The target is a DUF4157 domain-containing protein from Actinophytocola sp.

Target sequence: MANFEYGKAGRPAQWIILDTGAWGRAEVPGNRIWIAPRTPCDKVYSVAVHEWTHHMQGVVYRTWAEVQRELAPYGGPEMVADCGALLLGATWIRYGCPGRYTTDAAAAILRGERP

Starting antibody Fv, with heavy (HC) and light (LC) chains each numbered sequentially: VH: EVQLQQSGAELVKPGASVKLSCTASGFEYTDILIHWVKQRPEQGLEWIGRININSGYTKYDPKFQGKATITADTSSNTAYLQLSSLTSEDTAVYYCARGGPYQYWGQGTTLTVSS VL: DIVLTQSQKFMSTSVGDRVSVTCKASQNIGNWLAWYQQKPGQSPKALIYSATNRASGVPDRFTGSGSGTDFTLTISNVQSEDLAEYFCQQGDSELYTFGGGTKLEIK

Predicted complex (target, then binder):
Amino acid sequence: MANFEYGKAGRPAQWIILDTGAWGRAEVPGNRIWIAPRTPCDKVYSVAVHEWTHHMQGVVYRTWAEVQRELAPYGGPEMVADCGALLLGATWIRYGCPGRYTTDAAAAILRGERP
Amino acid sequence: EVQLQQSGAELVKPGASVKLSCTASGFEYTDILIHWVKQRPEQGLEWIGRININSGYTKYDPKFQGKATITADTSSNTAYLQLSSLTSEDTAVYYCARGGPYQYWGQGTTLTVSS
Amino acid sequence: DIVLTQSQKFMSTSVGDRVSVTCKASQNIGNWLAWYQQKPGQSPKALIYSATNRASGVPDRFTGSGSGTDFTLTISNVQSEDLAEYFCQQGDSELYTFGGGTKLEIK
């Protein structure tokens, strides 16, 4: 599966086709990303870039608890992941992208930087 | 599917306080960002603030500092809006909304402040 | 505060027409603009996000355009159920603001 890059900070992930109970899932931190085979074809890309943004949250931070705490001011890790997905060309999002403050945080995360 | 259910209409006297609720259901995840919005016919829509239910992190419009207090109960996926020192200016319909843009709106709660 | 101005408070049109609702921002807000529809007696419903993207379930006759300071919601082939008030909202600042609304009447 492809790795997504935004600037020069991308790190490879292992992409796995498996139904984990959700259309997509990512280890945070970690390197595994799952996409369910039942994911609608027109939403697969959007799901993938959402999960890639979660993967990058695990590159920037050391634990899921740290991600949750540090991203709370920006709307939380799911909203940041949806804004990251939109930056990467998603045409569908599940949680929402609240605005520029969340998107700026997502852009930093995608570059491998703390917002 | 996804629903935001708000508490019922309130009729209260000036000077009192009131606590409105917004319960989210149908979400697969607990990381939920809830906004509160005030609507009056001649003043339109006014954003009050937001809360991340999971972390408790809040942000308010300065116009509502001291008037509004937003809290949450993670175990019930419920956000609360408390309004203090009520005046006739607080008579409005209050909405909760989730997403970004607001994809999911509650049905609204009518608050009437009457002497 | 970022002020959003919808210069027309009321607009009147007929079924089948094309109508445009405008929203002007007091400063450059990029594409951080959303459009909402509120039918009489109902909650607002999201139509457009990021200036141009239709929210899920919104008919393709609703089109958003513009960037920076000038934004337009266009309704092609107006239907009787489009009787509503339309609001813009900016998300450039985390302190969200709304336009004053445009009430669309159908003759």

All structures and binding outcomes here are computed predictions, not measurements.

## Variant 1: both CDR3 loops

The starting design, the initial reference, receives HC G100L with LC D92E/Y96L. HC Gly100 forms a backbone hydrogen bond with target Cys97, LC Asp92 a salt bridge with target Arg100, and LC Tyr96 contacts target Pro98 and Tyr101. The variant is predicted to bind far worse than the reference. It has no reliable pose, so the responsible mutation cannot be identified.

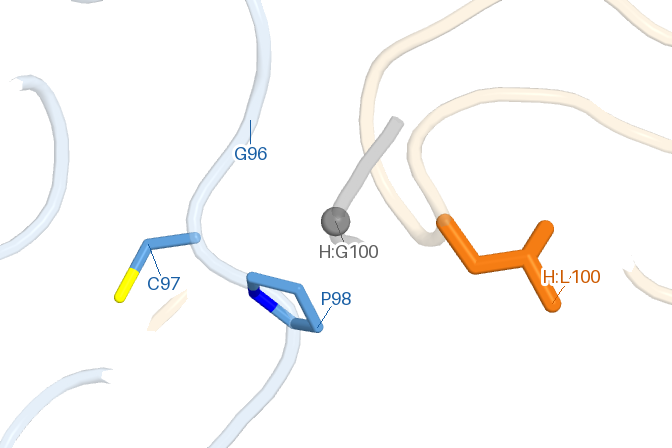
HC G100L beside target Gly96, Cys97 and Pro98, with the old side chain gray, the new one orange and target residues blue. Dashes in these pictures mark polar contacts in a single prediction; the text goes by what most predictions agree on, which may be fewer bonds.

## Variant 2: LC 91 and 94

The binder is changed by LC G91N/E94Q. LC Gly91 bonds backbone to backbone with target Arg100, and LC Glu94 rests against target Tyr101. Predicted binding improves, and this variant becomes the reference. Both contacts persist, while LC Asn91 adds a hydrogen bond to the target Pro98 backbone and lies against target Gly99. HC Asn52 also gains a bond to the target Gly75 backbone. Either mutation could supply the benefit.

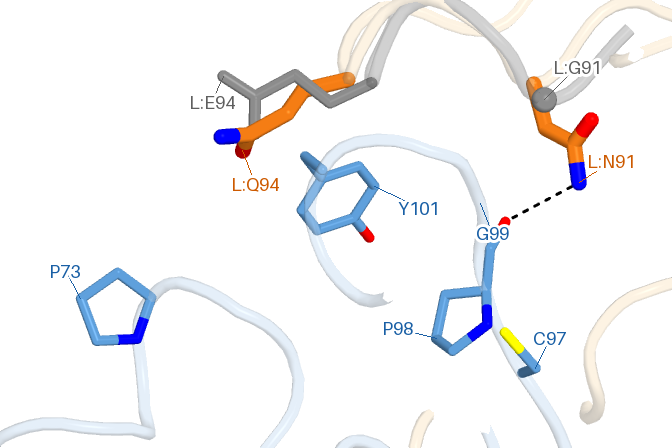
LC G91N/E94Q with target Pro98, Gly99 and Tyr101.

## Variant 3: LC 91

If the binder takes on LC N91S, replacing the asparagine that meets target Pro98, Gly99 and Arg100, its engagement is expected to be preserved. Serine keeps only the backbone bond to target Arg100, suggesting that asparagine's extra contacts are dispensable. The reference retains LC Asn91.

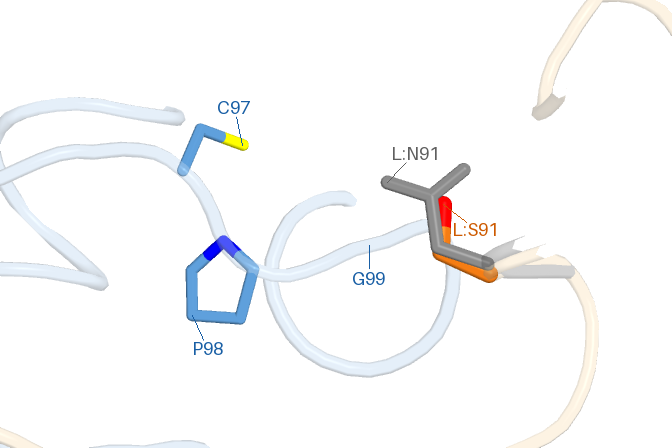
LC N91S with target Cys97, Pro98 and Gly99.

## Variant 4: HC 29 and 50

HC Y29F/R50H replaces a tyrosine lying against target Arg94 and Tyr95 and an arginine hydrogen-bonded to target Tyr101 and the Pro73 backbone. Against the reference, computed binding is about equivalent, and the mutations are not kept. Neither new residue holds a consistent contact, and LC Tyr96 loses its contacts too. The structure does not explain why these losses are tolerated.

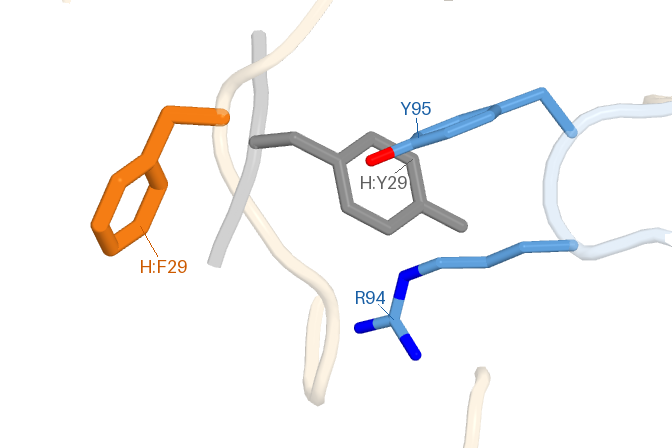
HC Y29F with target Arg94 and Tyr95.

## Variant 5: CDR-H2 and LC 94

This variant carries HC N52T/Y57N with LC Q94E. HC Asn52 bonds to the target Gly75 backbone, HC Tyr57 covers target Ala72 and Pro73, and LC Gln94 meets target Tyr101. Predicted binding roughly matches the reference, which stays. The pose shifts, but the new residues still touch target Gly75, Ala72 and Tyr101, respectively, which may explain the tolerance.

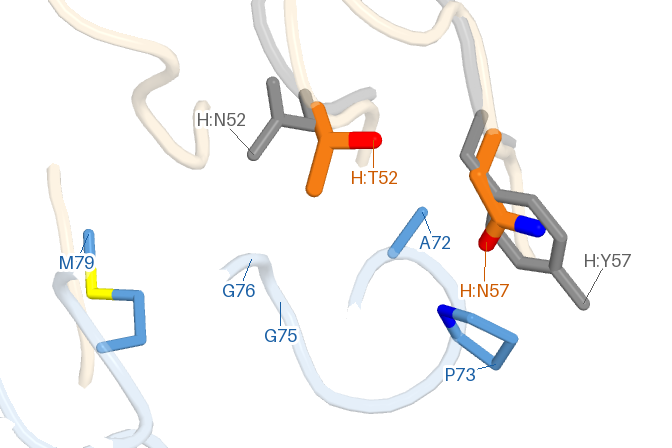
HC N52T/Y57N with target Ala72, Pro73 and Gly75.

## Variant 6: HC 29 and LC 96

HC Y29H with LC Y96V removes tyrosines that contact target Arg94 and Tyr95, and target Pro98 and Tyr101, respectively. What follows is a large predicted impairment. Neither replacement maintains a contact. Valine probably cannot fill the aromatic ring's space, although variant 4 loses the same contacts without penalty, so contact loss alone is an incomplete explanation.

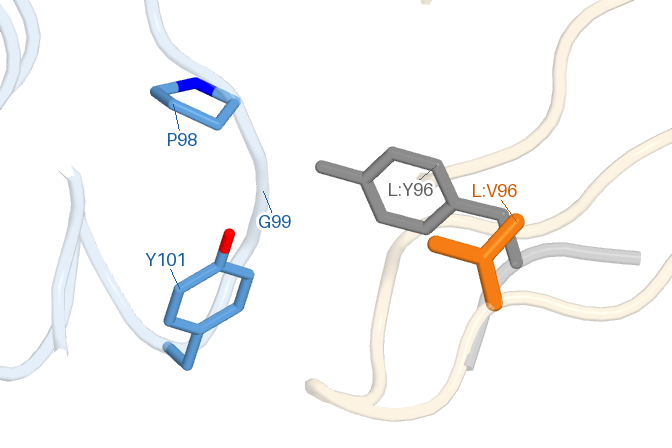
LC Y96V with target Pro98, Gly99 and Tyr101.

## Variant 7: CDR-H2

HC N54S/S55R/Y57F alters an asparagine grazing target Gln68, a serine grazing target Ala72, and the tyrosine over target Ala72 and Pro73. With these mutations, engagement is expected to be impaired. HC Phe57 keeps the ring contacts and HC Arg55 lies along target Gln68 and Ala72, while HC Ser54 has no lasting partner. The cost may be indirect, since HC Asp31 loses its bond to the target Glu78 backbone.

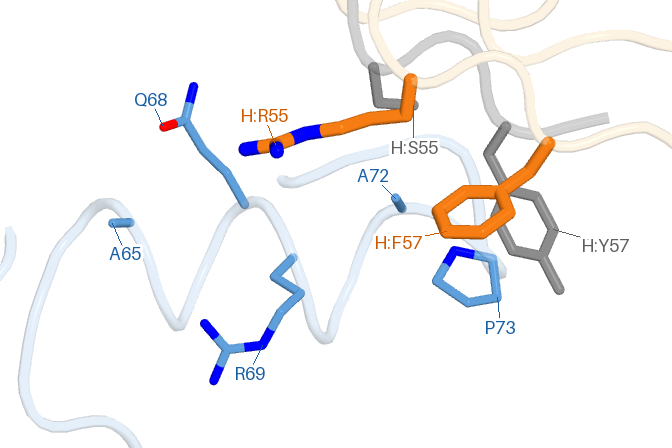
HC S55R/Y57F with target Gln68, Arg69, Ala72 and Pro73.

## Variant 8: LC 32 and 96

LC W32T/Y96K replaces the tryptophan spanning target Gly99, Arg100 and Thr103 and the tyrosine engaging target Pro98 and Tyr101. Relative to the reference, modelled binding is far worse. No dependable pose emerges. A small threonine and a flexible, charged lysine are probably poor substitutes for broad aromatic surfaces, though their effects are not separated.

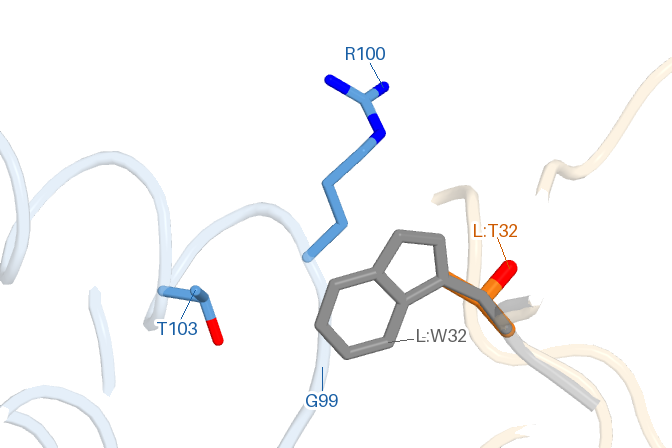
LC W32T, overlaid on the reference pose, with target Gly99, Arg100 and Thr103.

## Variant 9: HC 31

HC D31E lengthens an aspartate that bonds to the backbone of target Glu78 but sits near that residue's negative charge. The variant is predicted to outperform the reference in binding and replaces it. HC Glu31 keeps the bond and fits along target Gly76, Pro77, Glu78 and Met79. The extra methylene likely improves packing while letting the like charges separate.

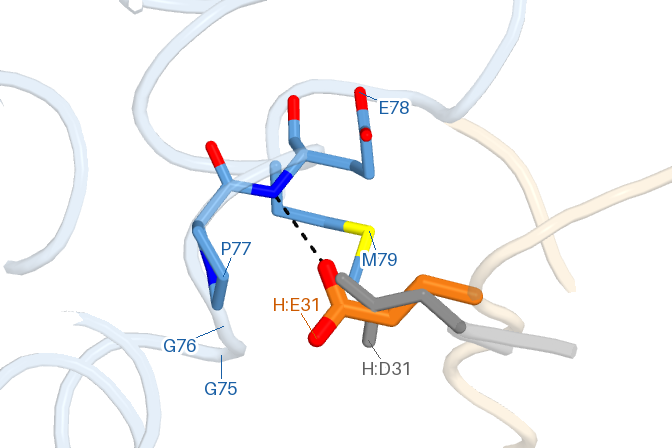
HC D31E with target Gly76, Pro77, Glu78 and Met79.

## Variant 10: HC 50, LC 32 and 92

The binder is changed by HC R50I with LC W32T/D92Y. HC Arg50 contacts target Pro73 and Tyr101, while LC Trp32 lies against target Arg100 and LC Asp92 pairs with its charge. A large predicted loss of binding follows, and the complex cannot be placed reliably. Removing both the aromatic and the acidic partner of target Arg100 may contribute.

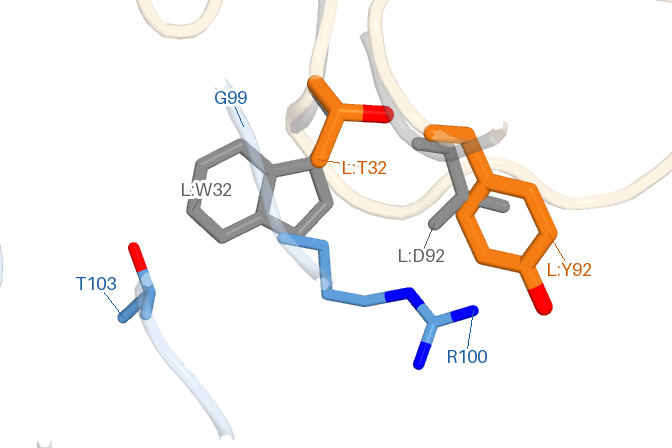
LC W32T/D92Y, overlaid on the reference pose, with target Gly99, Arg100 and Thr103.

## Variant 11: HC 29, 98 and 100

HC Y29G/R98T/G100K replaces the tyrosine against target Arg94 and Tyr95, an arginine bonded to their backbones, and a glycine skimming target Ile93, Gly96 and Cys97. Engagement is expected to be severely impaired. HC Lys100 bonds to the target Arg94 backbone and runs along target Tyr95 and Gly96, but HC Thr98 disengages and HC Gly29 only brushes target Tyr95. The lysine's contacts apparently cannot compensate.

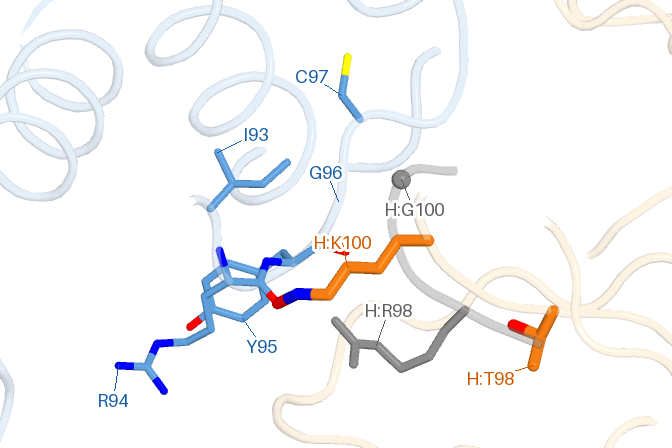
HC R98T/G100K with target Arg94, Tyr95 and Gly96.

## Variant 12: HC 31, 98 and 99

HC E31Q/R98Y/G99L changes the glutamate along target Gly76 to Met79, the same backbone-binding arginine, and a glycine lightly touching target Tyr95 and Gly96. Against the reference, computed binding is far worse. HC Tyr98 reaches target Met79 and the Tyr95 backbone, but HC Gln31 makes only glancing contacts and HC Leu99 none that persist. The bulkier CDR-H3 may seat poorly.

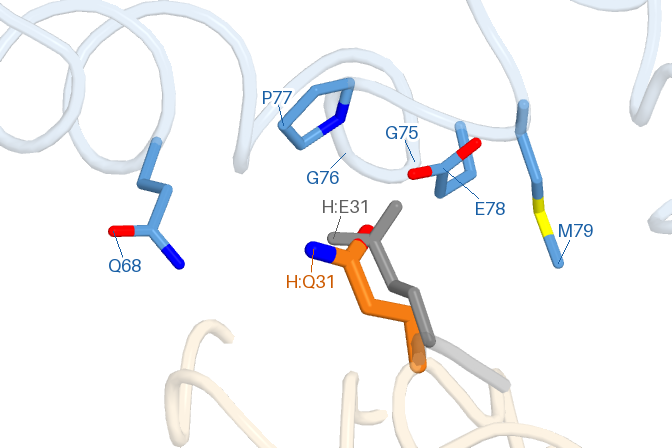
HC E31Q with target Gly75, Gly76, Pro77 and Glu78.

## Variant 13: HC 54, 57 and 99

This variant carries HC N54K/Y57E/G99Q. HC Asn54 has no stable contact, HC Tyr57 covers target Ala72 and Pro73, and HC Gly99 grazes target Tyr95 and Gly96. It outperforms the reference in predicted binding and is carried forward. HC Gln99 bonds to the target Cys97 backbone and nestles against target Pro98. Nearby, HC Gly100 bonds to target Cys97 and HC Pro101 meets target Ile93. HC Lys54 merely brushes target Gln68, and HC Glu57 retains only target Ala72. Glutamine's backbone-binding amide is thus a plausible, though not isolated, source of the gain.

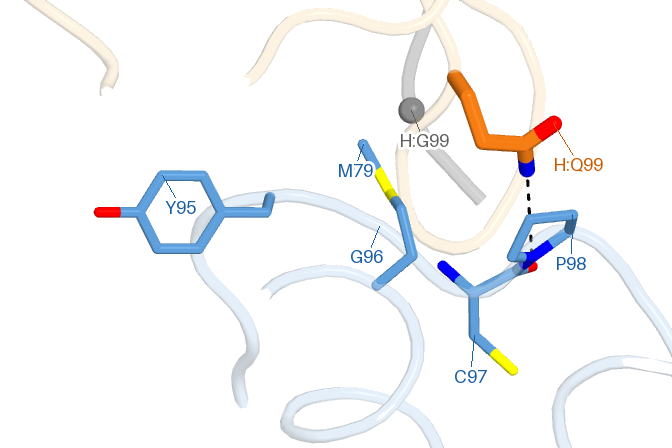
HC G99Q with target Met79, Gly96, Cys97 and Pro98.

## Variant 14: LC 32 and 91

LC W32L/N91D changes the tryptophan over target Gly99, Arg100 and Thr103 and the asparagine bonded to the target Pro98 and Arg100 backbones. The predicted result is severe impairment, with no well-defined pose. Leucine offers less surface, and aspartate's side chain cannot donate a hydrogen bond to a backbone carbonyl. Since serine is tolerated at LC 91, the added charge or missing ring is the likelier cause.

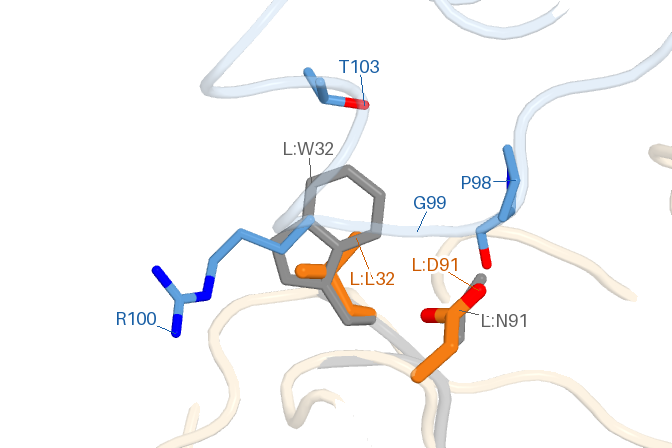
LC W32L/N91D, overlaid on the reference pose, with target Pro98, Gly99, Arg100 and Thr103.

## Variant 15: HC 98 and LC 96

HC R98L with LC Y96D replaces an arginine now only grazing target Arg94 and Tyr95 and a tyrosine bonded to the target Pro98 backbone. If the binder takes on both, engagement is expected to fall sharply. Neither new residue stays in contact, and HC Gln99 loses its bond to target Cys97, suggesting that the original residues help position their neighbours.

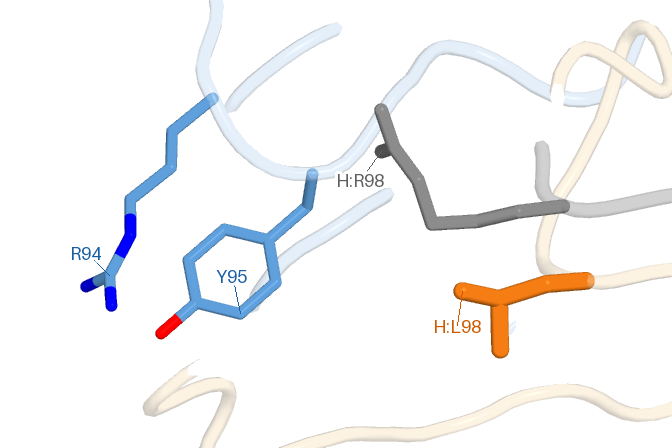
HC R98L with target Arg94 and Tyr95.

## Variant 16: LC 92

LC D92A removes the aspartate that forms a salt bridge with target Arg100. Modelled binding is about equivalent to the reference, which is retained. Alanine scarcely reaches the arginine, so the bridge appears to add little, perhaps because water competes for both charges.

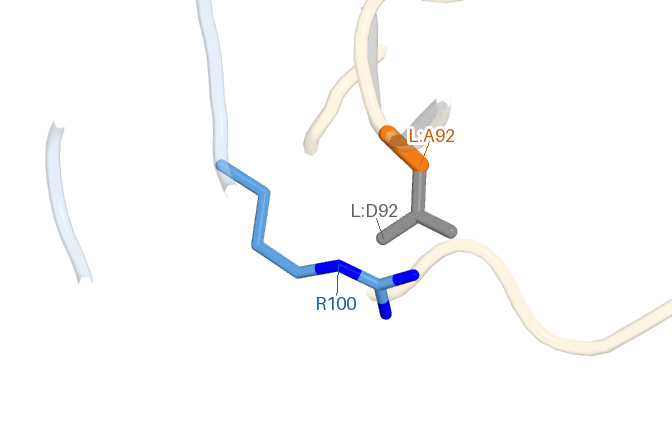
LC D92A with target Arg100.

## What the predictions favor

The best design is variant 13, which accumulates HC D31E/N54K/Y57E/G99Q and LC G91N/E94Q and is predicted to bind far better than the start.

Final sequence: VH: EVQLQQSGAELVKPGASVKLSCTASGFEYTEILIHWVKQRPEQGLEWIGRINIKSGETKYDPKFQGKATITADTSSNTAYLQLSSLTSEDTAVYYCARQGPYQYWGQGTTLTVSS VL: DIVLTQSQKFMSTSVGDRVSVTCKASQNIGNWLAWYQQKPGQSPKALIYSATNRASGVPDRFTGSGSGTDFTLTISNVQSEDLAEYFCQQNDSQLYTFGGGTKLEIK

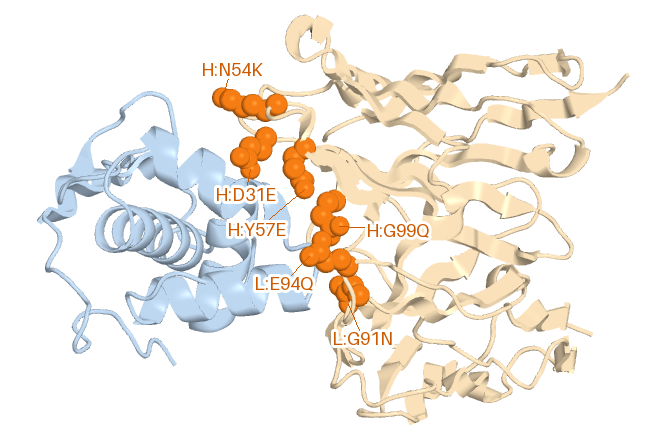
The final complex, with the target pale blue, the binder pale orange and side chains differing from the start as orange spheres.

The predictions favor hydrogen bonds to the target's backbone, supported by close packing, along target Pro73 to Met79 and Cys97 to Arg100. Glutamate at HC 31 is the only gain traced to a single mutation. Glutamine at HC 99, beside a glycine at HC 100, appears to suit target Cys97, while HC Leu33 supplies hydrophobic contact with target Met79 and Pro98.

They also favor keeping aromatic LC Trp32 and Tyr96, along with HC Arg98 and Gly100. Every variant replacing one of these fares far worse, although always alongside other mutations. LC 91 accepts neutral, polar asparagine or serine, LC 92 does not need its charge, and HC 57 need not be aromatic. The changes to avoid are smaller or charged substitutes for those LC aromatics, loss of HC Arg98, bulk at HC 100, and a short acidic side chain held close to target Glu78.